Reading a two-helix binder against carbon monoxide dehydrogenase subunit G, one mutation at a time

The target is carbon monoxide dehydrogenase subunit G from Bacillaceae, and the sequence used here may be only one domain of it. The binder is a small protein of 81 residues that meets the target with two helices.

Target sequence: MLKYGGEYTIKLPREEVWKFITDPHKVVPCVPDLIESNIEGDNRFQVIVKVGIGPVRGKFKLECELSPIEPGAVMAMLIKGGGMGSGVEMNAEVKLSDTDDGTLLKWECEGAISGPIASLGGRLIDNQAKKIIQQVFENLEKAFASV

Starting binder sequence: SRERERERQREEKMDGYRLILKFQKVLLKDLKIERRRLREAVRRSGSERAREELENTIEWMAETRRNIAFERRELRRLAAQ

Modelled complex:
């Protein structure tokens, strides 16, 4: 069971952050190491990404579905896919709340990896996952700054 | 067909384990080098930080060996299907 989480403060109104994170056209460019993408409507998209752990490199095809659980406040994301003979399924939740000068974004995700990549062990998997997560939020931060 | 799809999935998984196994062997080699460096650092300085890093490296080597063994077993199992 993989489990990650964090918080970010964003200097934008909550409604603007909400509109951004629930729009695949805005979210897909924030995906790191993107090879291809296909947006399938208002809340669903597919991406092919490069994934590497040291010299081990390959492609992952991921299907992502965004679900507003509480409009303006709580959004869920289901991520499923695979690559290199392995599978992945992650369930994420993002919660937005107001701050004095912006929005507090709290997020959690949990899920599992199966197949060959899972056999690398938790140490290497966690290191790579944290790098990907860091890059996603760096990309989001840049996008929010240009709004 | 269903049989063709099962064979494709099996081969893709075997390829995945072959790739990961190849990397794990390289990783183990690198960890052995790091263990040697840390043993020298502990001998030279007696540093508690170096001792902690050495213990962590030894633990990672043991984990890597277990993962290699698992990957070899999975390759044998998949080959027998």
């Amino acid at each position: 069971m993989l489990k990650y989480g964090g918080e970010y403060t964003i200097k934008l109104p909550r409604e603007e952050v909400w509109k951004f994170i629930t729009d695949p056209h805005k979210v897909v460019p924030c995906v790191p190491d993107l090879i291809e993408s296909n947006i399938e409507g208002d809340n669903r998209f597919q991406v092919i990404v490069k994934v590497g752990i040291g010299p081990v490199r390959g492609k992952f095809k991921l299907e992502c579905e965004l679900s507003p659980i509480e409009p303006g406040a709580v959004m869920a994301m289901l991520i499923k896919g695979g690559g290199m003979g392995s599978g992945v399924e992650m369930n994420a939740e993002v919660k937005l709340s107001d701050t004095d000068d912006g929005t507090l974004l709290k997020w959690e995700c949990e899920g599992a990896i199966s197949g060959p990549i899972a056999s690398l062990g938790g140490r290497l998997i966690d290191n790579q996952a944290k790098k990907i997560i860091q890059q996603v939020f760096e990309n989001l931060e840049k996008a929010f700054a240009s709004v | 067909s269903r049989e063709r799809e099962r064979e494709r999935q099996r081969e893709e998984k075997m390829d995945g384990y072959r790739l990961i196994l190849k990397f794990q062997k390289v990783l183990l080699k690198d960890l052995k080098i790091e263990r040697r460096r840390l043993r020298e650092a502990v001998r030279r300085s007696g540093s508690e930080r170096a001792r902690e890093e050495l213990e962590n490296t030894i633990e990672w080597m043991a984990e890597t060996r277990r993962n290699i063994a698992f990957e070899r077993r999975e390759l044998r199992r998949l080959a027998a299907q």

Every structure and every outcome described here is computed; none has been measured in a laboratory.

The site on the target is built around a helix that includes Pro116, Ile117, Ser119, Leu120, Gly122, Arg123 and Leu124. Beside it lie Val56 on a strand and loop residues Gly54, Pro55, Met84, Gly85, Gly115 and Gly121. It is a mixed surface: greasy patches at Val56, Pro116, Leu120 and Leu124, a polar spot at Ser119, and a positive charge at Arg123.

In the starting model, the binder's first helix covers most of the greasy part. Phe23 sits against target residues Pro55, Val56, Leu120 and Leu124, Ile20 against Pro116 and Leu120, Leu19 against Val56, and Tyr17 against Gly115 and Pro116. Gln24 hydrogen-bonds to the backbone of Ser119. The second helix handles the polar end: Glu63 forms a salt bridge with Arg123, Asn56 hydrogen-bonds to the same arginine, Trp60 lies against Arg123 and Leu124, and Asn67, Phe70 and Glu71 gather around Ser119. Each candidate below changes the best design so far, which at first is this starting binder.

The first candidate puts leucine in place of Tyr17, on helix 1. The mutation is expected to hurt binding badly. Tyr17 rests on the target's Gly115 and Pro116, and with leucine there the model no longer settles on a trustworthy placement. Leucine is greasy but lacks the aromatic ring, which may be what this spot misses. The starting binder remains the best design so far.

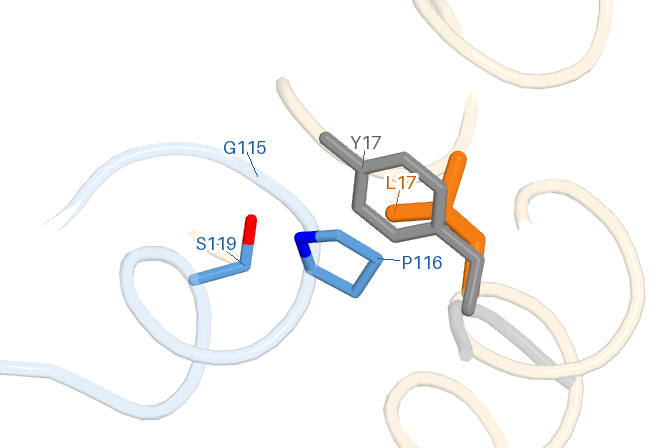
Leucine (orange) in place of Tyr17 (gray) on the binder, near Gly115, Pro116 and Ser119 of the target (blue). The close-ups each come from a single predicted structure, whose polar contacts are dashed; the text follows the consensus of the predictions, so the two can differ.

The next candidate carries four mutations: valine in place of Glu12, methionine in place of Phe23, asparagine in place of Leu27 and methionine in place of Phe70. It is a far poorer predicted binder. Before the change, Glu12 touches Gly85, Phe23 fills the greasy patch from Pro55 to Leu124, Leu27 only grazes Leu124, and Phe70 lies on Ser119. None of these contacts can be relied on afterwards. Losing two aromatic rings at once may matter, but the four mutations can't be told apart. The best design so far is unchanged.

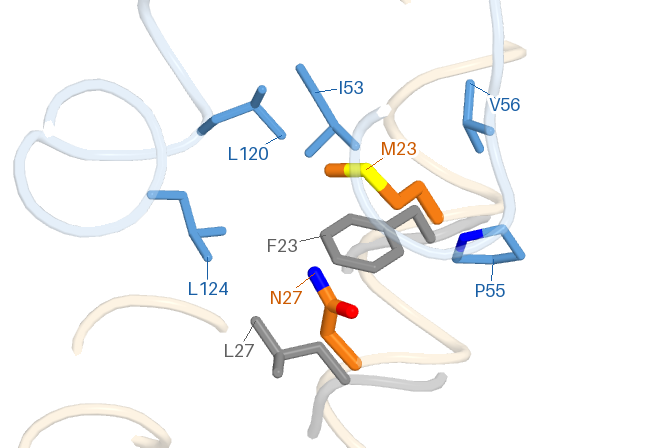
Methionine in place of Phe23 and asparagine in place of Leu27, with target residues Ile53, Pro55, Val56, Leu120 and Leu124.

Now a single mutation, tryptophan in place of Leu27, near the end of the greasy stretch of helix 1. Computed binding goes down sharply. Leu27 makes only slight contact with the target's Leu124, so there is little to lose directly, yet the complex is no longer modelled with confidence. Tryptophan is much larger than leucine, and a plausible reading is that the edge of the interface has no room for it. The starting binder still leads.

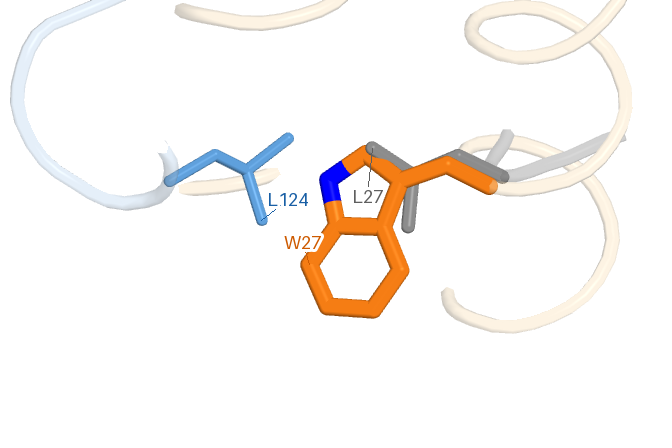
Tryptophan in place of Leu27, laid onto the earlier design's pose, with Leu124 of the target.

Another candidate places tryptophan in place of Phe23, in the middle of the greasy patch. This is a large predicted loss. Phe23 touches four target residues, Pro55, Val56, Leu120 and Leu124, and with tryptophan no dependable arrangement replaces those contacts. Both side chains are aromatic and greasy, so size is the likelier problem: the patch seems fitted to the smaller ring. The best design so far stays as it was.

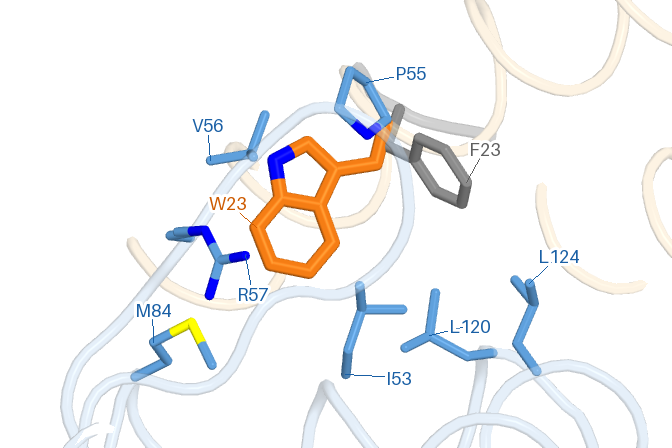
Tryptophan in place of Phe23, with target residues Ile53, Pro55, Val56, Arg57, Met84, Leu120 and Leu124.

Four mutations come together next: isoleucine in place of Gly16, tyrosine in place of Phe23, leucine in place of Gln24 and glutamate in place of Asn67. Together they are predicted to impair binding severely. Gly16 has only light contact with Met84 and Pro116, but Phe23 anchors the greasy patch, while Gln24 and Asn67 both hydrogen-bond to the target's backbone around Ser119. Leucine cannot make such a bond through its side chain, which may be part of the cost, though nothing here separates the four. The starting binder is kept.

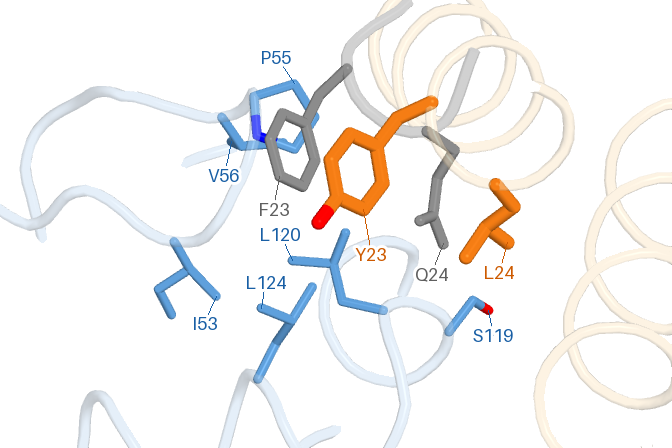
Tyrosine in place of Phe23 and leucine in place of Gln24, with target residues Ile53, Pro55, Val56, Ser119, Leu120 and Leu124.

The following candidate has lysine in place of Glu12, leucine in place of Phe23, isoleucine in place of Leu27 and lysine in place of Glu71. Its predicted binding is far weaker. Two acidic residues become basic: Glu12, which touches Gly85, and Glu71, which hydrogen-bonds to Ser119. Phe23 also gives up its ring. Either the charge reversals or the loss of the ring could contribute, and the contacts offer no way to choose, since none is modelled reliably afterwards. The best design so far does not change.

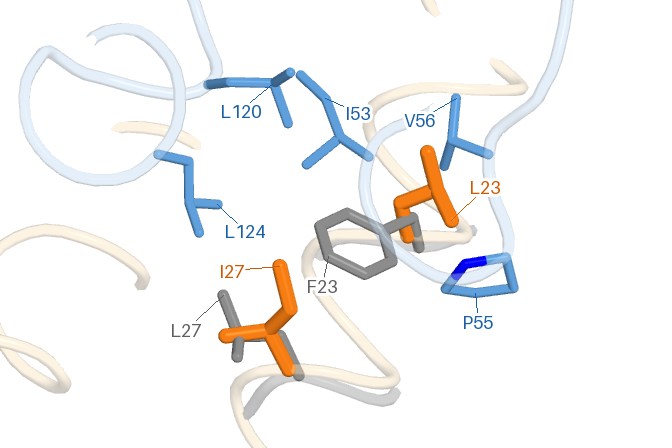
Leucine in place of Phe23 and isoleucine in place of Leu27, laid onto the earlier design's pose, with target residues Ile53, Pro55, Val56, Leu120 and Leu124.

The next set is tyrosine in place of Glu12, tyrosine in place of Lys13, tyrosine in place of Leu19 and aspartate in place of Ile20. Binding is expected to suffer heavily. All four positions face the target in the starting model: Glu12 at Gly85, Lys13 at Pro116, Leu19 at Val56, and Ile20 at Pro116 and Leu120. Aspartate puts a charge where Ile20 meets greasy side chains, a probable contributor, but the three tyrosines change the surface too. The starting binder holds its place.

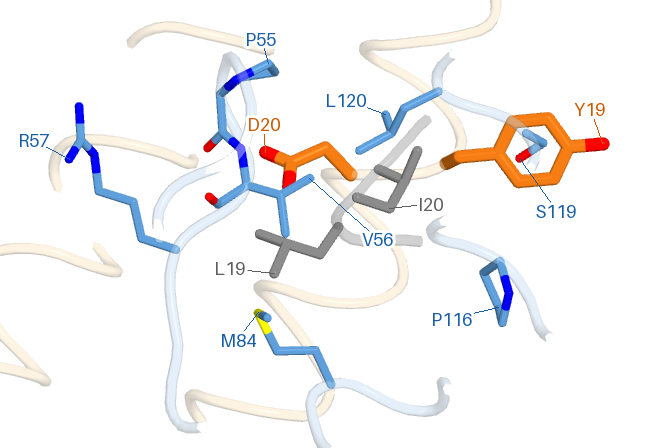
Aspartate in place of Ile20 and tyrosine in place of Leu19, with target residues Pro55, Val56, Arg57, Met84, Pro116, Ser119 and Leu120.

A more delicate test puts glutamate in place of Gln24. It is a poorer predicted binder, by a plain margin rather than a collapse. This time the model keeps a confident complex, so the change can be read directly: the contact with Leu120 survives, but the hydrogen bond from Gln24 to the backbone of Ser119 is gone. Glutamate is almost the same size as glutamine but carries a negative charge, so the loss probably reflects polarity rather than fit. The best design so far is still the starting binder.

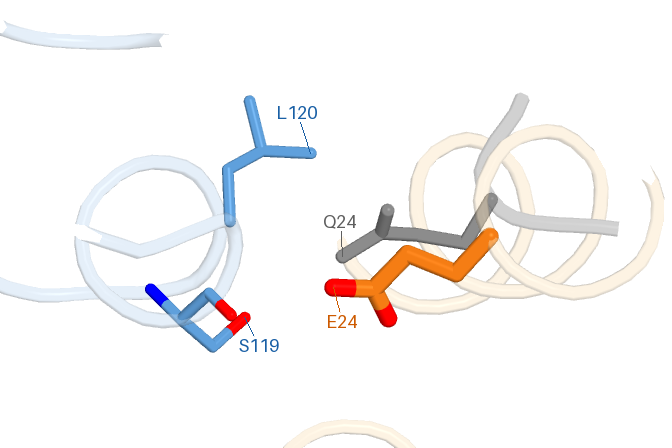
Glutamate in place of Gln24, with Ser119 and Leu120 of the target.

The same position is tried with tyrosine in place of Gln24. This mutation brings a large predicted loss. The bond to Ser119's backbone and the contact with Leu120 are both left without a trustworthy replacement. Tyrosine is polar at its tip but much bulkier than glutamine, and that bulk may be more than the space beside Ser119 allows. The best design so far remains in place.

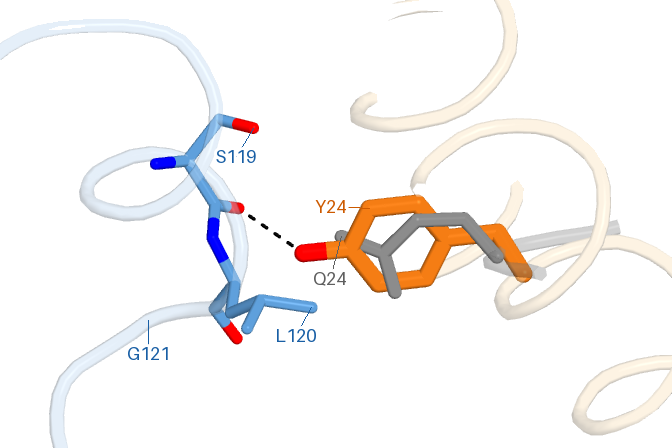
Tyrosine in place of Gln24, with Ser119, Leu120 and Gly121 of the target.

Four mutations follow on helix 1: tyrosine in place of Gly16, arginine in place of Tyr17, aspartate in place of Ile20 and isoleucine in place of Gln24. The candidate is predicted to bind far less well. It alters the aromatic contact at Pro116, the greasy contact of Ile20 with Pro116 and Leu120, and the hydrogen bond at Ser119, all together. Placing charges at two positions that meet greasy residues is a likely burden, though the share of each mutation is unknown. The starting binder goes forward again.

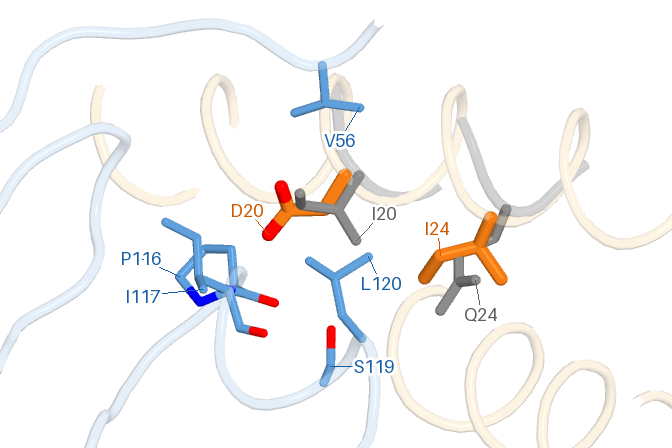
Aspartate in place of Ile20 and isoleucine in place of Gln24, laid onto the earlier design's pose, with target residues Val56, Pro116, Ile117, Ser119 and Leu120.

Next come methionine in place of Lys13, isoleucine in place of Tyr17, tyrosine in place of Phe23 and asparagine in place of Phe70. Computed binding falls a long way. Three aromatic positions are disturbed, with Tyr17 at Gly115 and Pro116, Phe23 in the greasy patch, and Phe70 on Ser119, and the model gives no reliable complex. Fewer rings at the interface may explain some of it, but the mutations cannot be ranked against each other. The best design so far is unaltered.

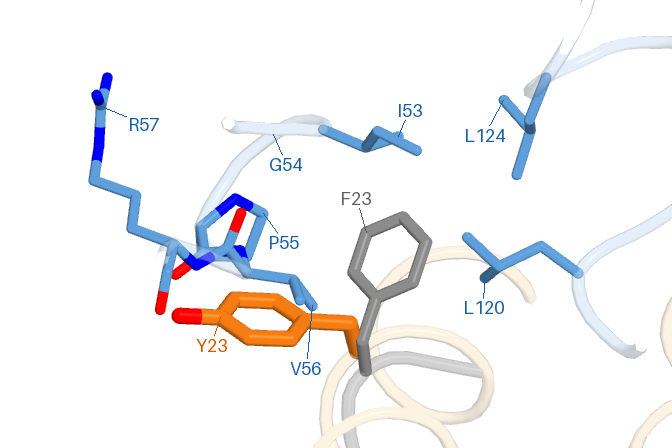
Tyrosine in place of Phe23, laid onto the earlier design's pose, with target residues Ile53, Gly54, Pro55, Val56, Arg57, Leu120 and Leu124.

A single mutation returns to helix 1: valine in place of Gly16. It is a far better predicted binder and becomes the best design so far. Glycine has no side chain and only brushes Met84 and Pro116, whereas valine sits against Val56 and Pro116. Around it, Glu12 gains contact with Met84 and Leu19 with Pro55, while Phe23 gives up Val56 and Trp60 gives up Leu124. A small greasy side chain probably suits this greasy spot.

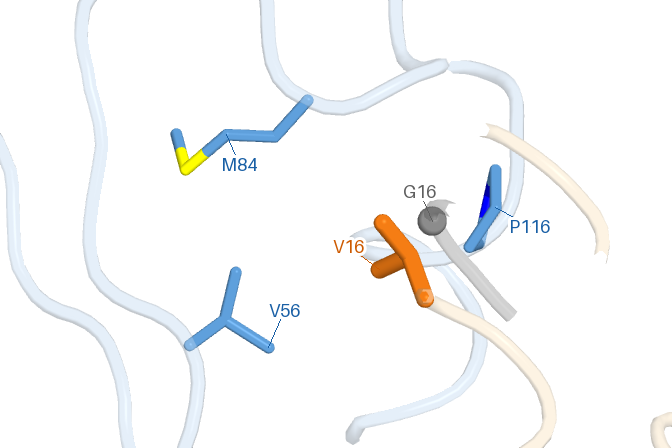
Valine in place of Gly16, with Val56, Met84 and Pro116 of the target.

Building on Val16, a candidate combines lysine in place of Ile20, methionine in place of Phe23, lysine in place of Glu63 and isoleucine in place of Phe70. The set is expected to hurt binding greatly. Ile20 now touches Val56, Pro116 and Leu120, and Glu63 pairs with Arg123. Lysine at position 63 would set positive against positive, an unfavorable exchange in principle, though the other three mutations could matter as much. The Val16 design stays in front.

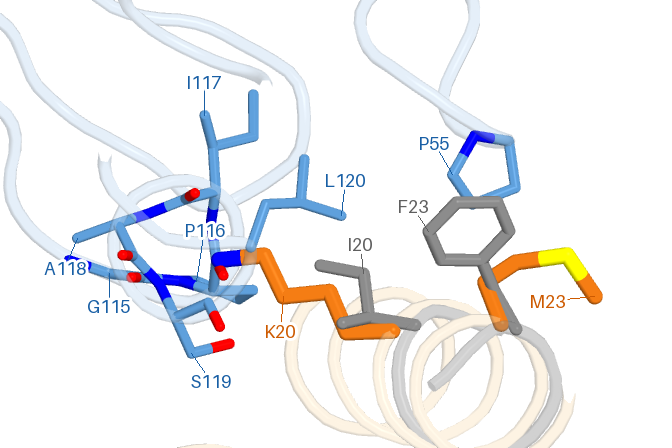
Methionine in place of Phe23 and lysine in place of Ile20, laid onto the earlier design's pose, with target residues Pro55, Gly115, Pro116, Ile117, Ala118, Ser119 and Leu120.

Another four arrive together: arginine in place of Tyr17, isoleucine in place of Leu19, isoleucine in place of Asn56 and leucine in place of Glu71. The result is a steep predicted loss. Tyr17 sits on Pro116 and Leu19 on Pro55 and Val56, while Asn56 and Glu71 hydrogen-bond to Arg123 and Ser119. The two greasy replacements on helix 2 cannot form those bonds through their side chains, which may contribute, but no single mutation can be blamed. The design with Val16 is retained.

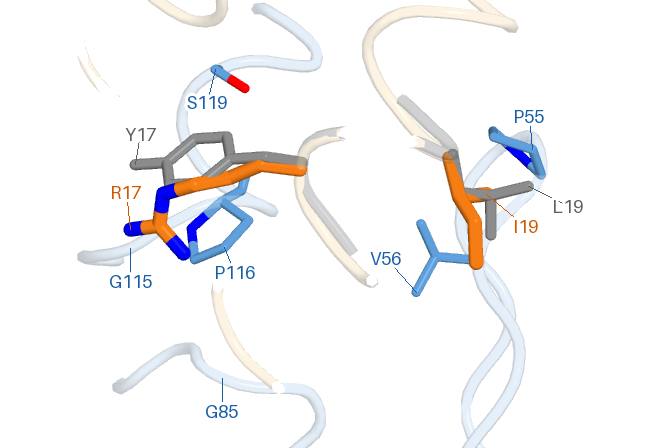
Isoleucine in place of Leu19 and arginine in place of Tyr17, laid onto the earlier design's pose, with target residues Pro55, Val56, Gly85, Gly115, Pro116 and Ser119.

The next candidate has glutamine in place of Lys13, arginine in place of Glu34, aspartate in place of Asn56 and glutamate in place of Ala69. It is a better predicted binder, by a plain margin, and takes over as the best design so far. Gln13 keeps contact with Pro116 and adds Gly85, including a hydrogen bond to its backbone. Asp56 replaces a hydrogen bond to Arg123 with a salt bridge, a natural match of opposite charges. Positions 34 and 69 have no steady target contact before or after. The gain belongs to the set, since none of the four is tested alone.

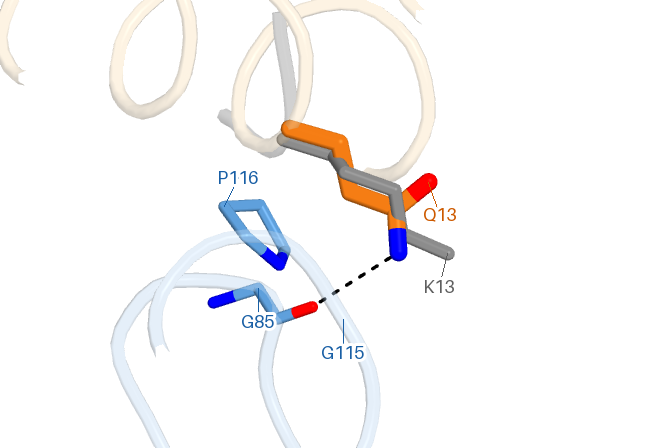
Glutamine in place of Lys13, with Gly85, Gly115 and Pro116 of the target.

On that design come alanine in place of Glu12, arginine in place of Trp60, methionine in place of Phe70 and arginine in place of Glu71. Predicted binding drops drastically. Glu12 touches Met84 and Gly85, Trp60 lies on Arg123, and Phe70 and Glu71 cover Ser119. An arginine at position 60 would bring a second positive charge towards the target's Arg123, which is one possible reason among several. The best design so far does not move.

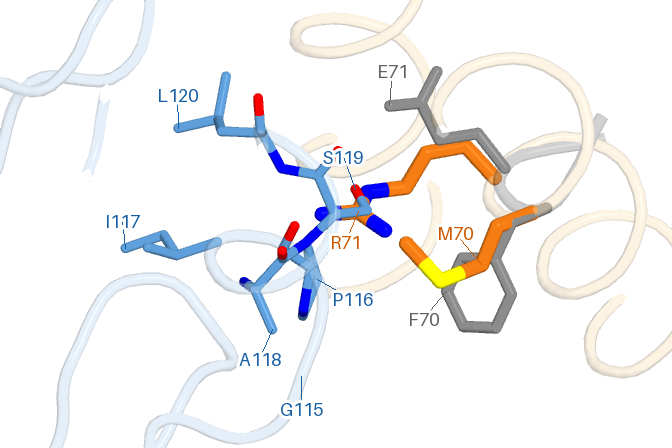
Arginine in place of Glu71 and methionine in place of Phe70, laid onto the earlier design's pose, with target residues Gly115, Pro116, Ile117, Ala118, Ser119 and Leu120.

Position 60 is then tested alone, with histidine in place of Trp60. Computed binding is essentially unchanged. Tryptophan lies against the target's Arg123, and so does histidine. Both are aromatic, and the smaller ring seems to do the same job here. With no predicted gain, the best design so far keeps its tryptophan.

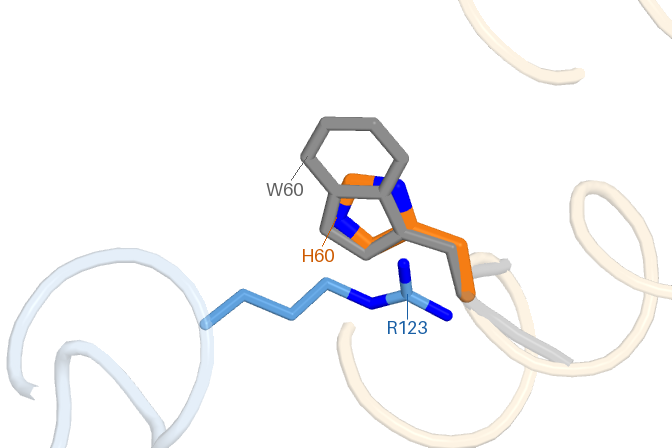
Histidine in place of Trp60, with Arg123 of the target.

One more candidate puts tryptophan in place of Tyr17. The prediction is a large loss. On its own the new residue looks well placed, since it touches Gly115, Pro116 and Ser119 where tyrosine touches only Pro116. But Glu12 loses Met84 and Gln13 loses Gly85, so the larger ring may disturb its neighbors. Those two lost contacts alone hardly account for so large a drop.

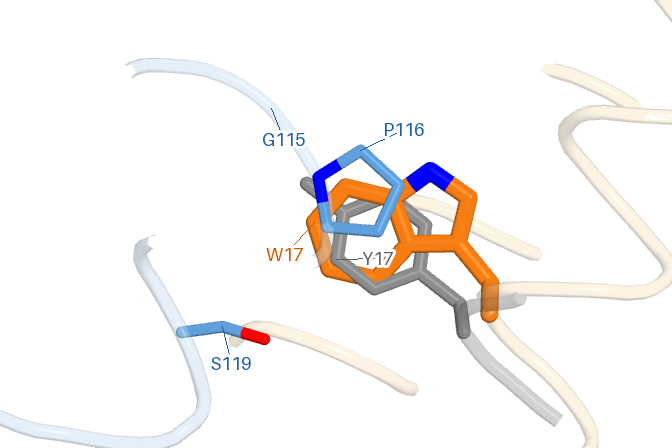
Tryptophan in place of Tyr17, with Gly115, Pro116 and Ser119 of the target.

The overall best is therefore the design with Val16, Gln13, Arg34, Asp56 and Glu69, predicted to be a far better binder than the start. Its interface is modelled with confidence.

Best binder sequence: SRERERERQREEQMDVYRLILKFQKVLLKDLKIRRRRLREAVRRSGSERAREELEDTIEWMAETRRNIEFERRELRRLAAQ

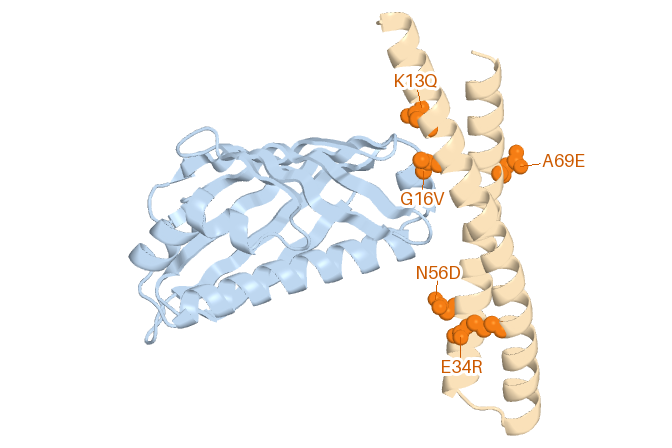
The whole final complex, with the target in pale blue, the binder in pale orange, and the side chains that differ from the start shown as orange spheres.

What does this target want from a binder? The predictions favor a greasy, closely fitted first helix. Position 16 has the clearest lesson: a small greasy side chain, valine, fits between Val56 and Pro116 and outperforms glycine by a wide margin. Isoleucine and tyrosine there appear only in sets that fail, so they are not ruled out. Position 17 favors tyrosine, as leucine and tryptophan each cost heavily alone. Position 23 favors phenylalanine over tryptophan, and every set that replaces it also fares badly. Leucine at 19 and isoleucine at 20 cover Pro55, Val56, Pro116 and Leu120; their replacements, including charged ones at 20, are tested only in failing sets. At position 27, tryptophan is best avoided.

The polar spots call for more specific partners. Position 24 favors glutamine, which reaches the backbone of Ser119; glutamate is worse and tyrosine much worse. Near Arg123, acidic side chains at 56 and 63 make chemical sense, with aspartate at 56 part of a winning set, and position 60 accepts tryptophan or histidine. Glutamine at 13, from that same set, offers a bond to Gly85. Around Ser119, the predictions give no reason to disturb Asn67, Phe70 or Glu71, and the same caution applies to Glu12 beside Met84 and Gly85, though none of these four is tested alone.

Above all, the predictions favor modest changes that fit the existing surface, and warn against oversized rings in the first helix and against swapping several contact residues at once.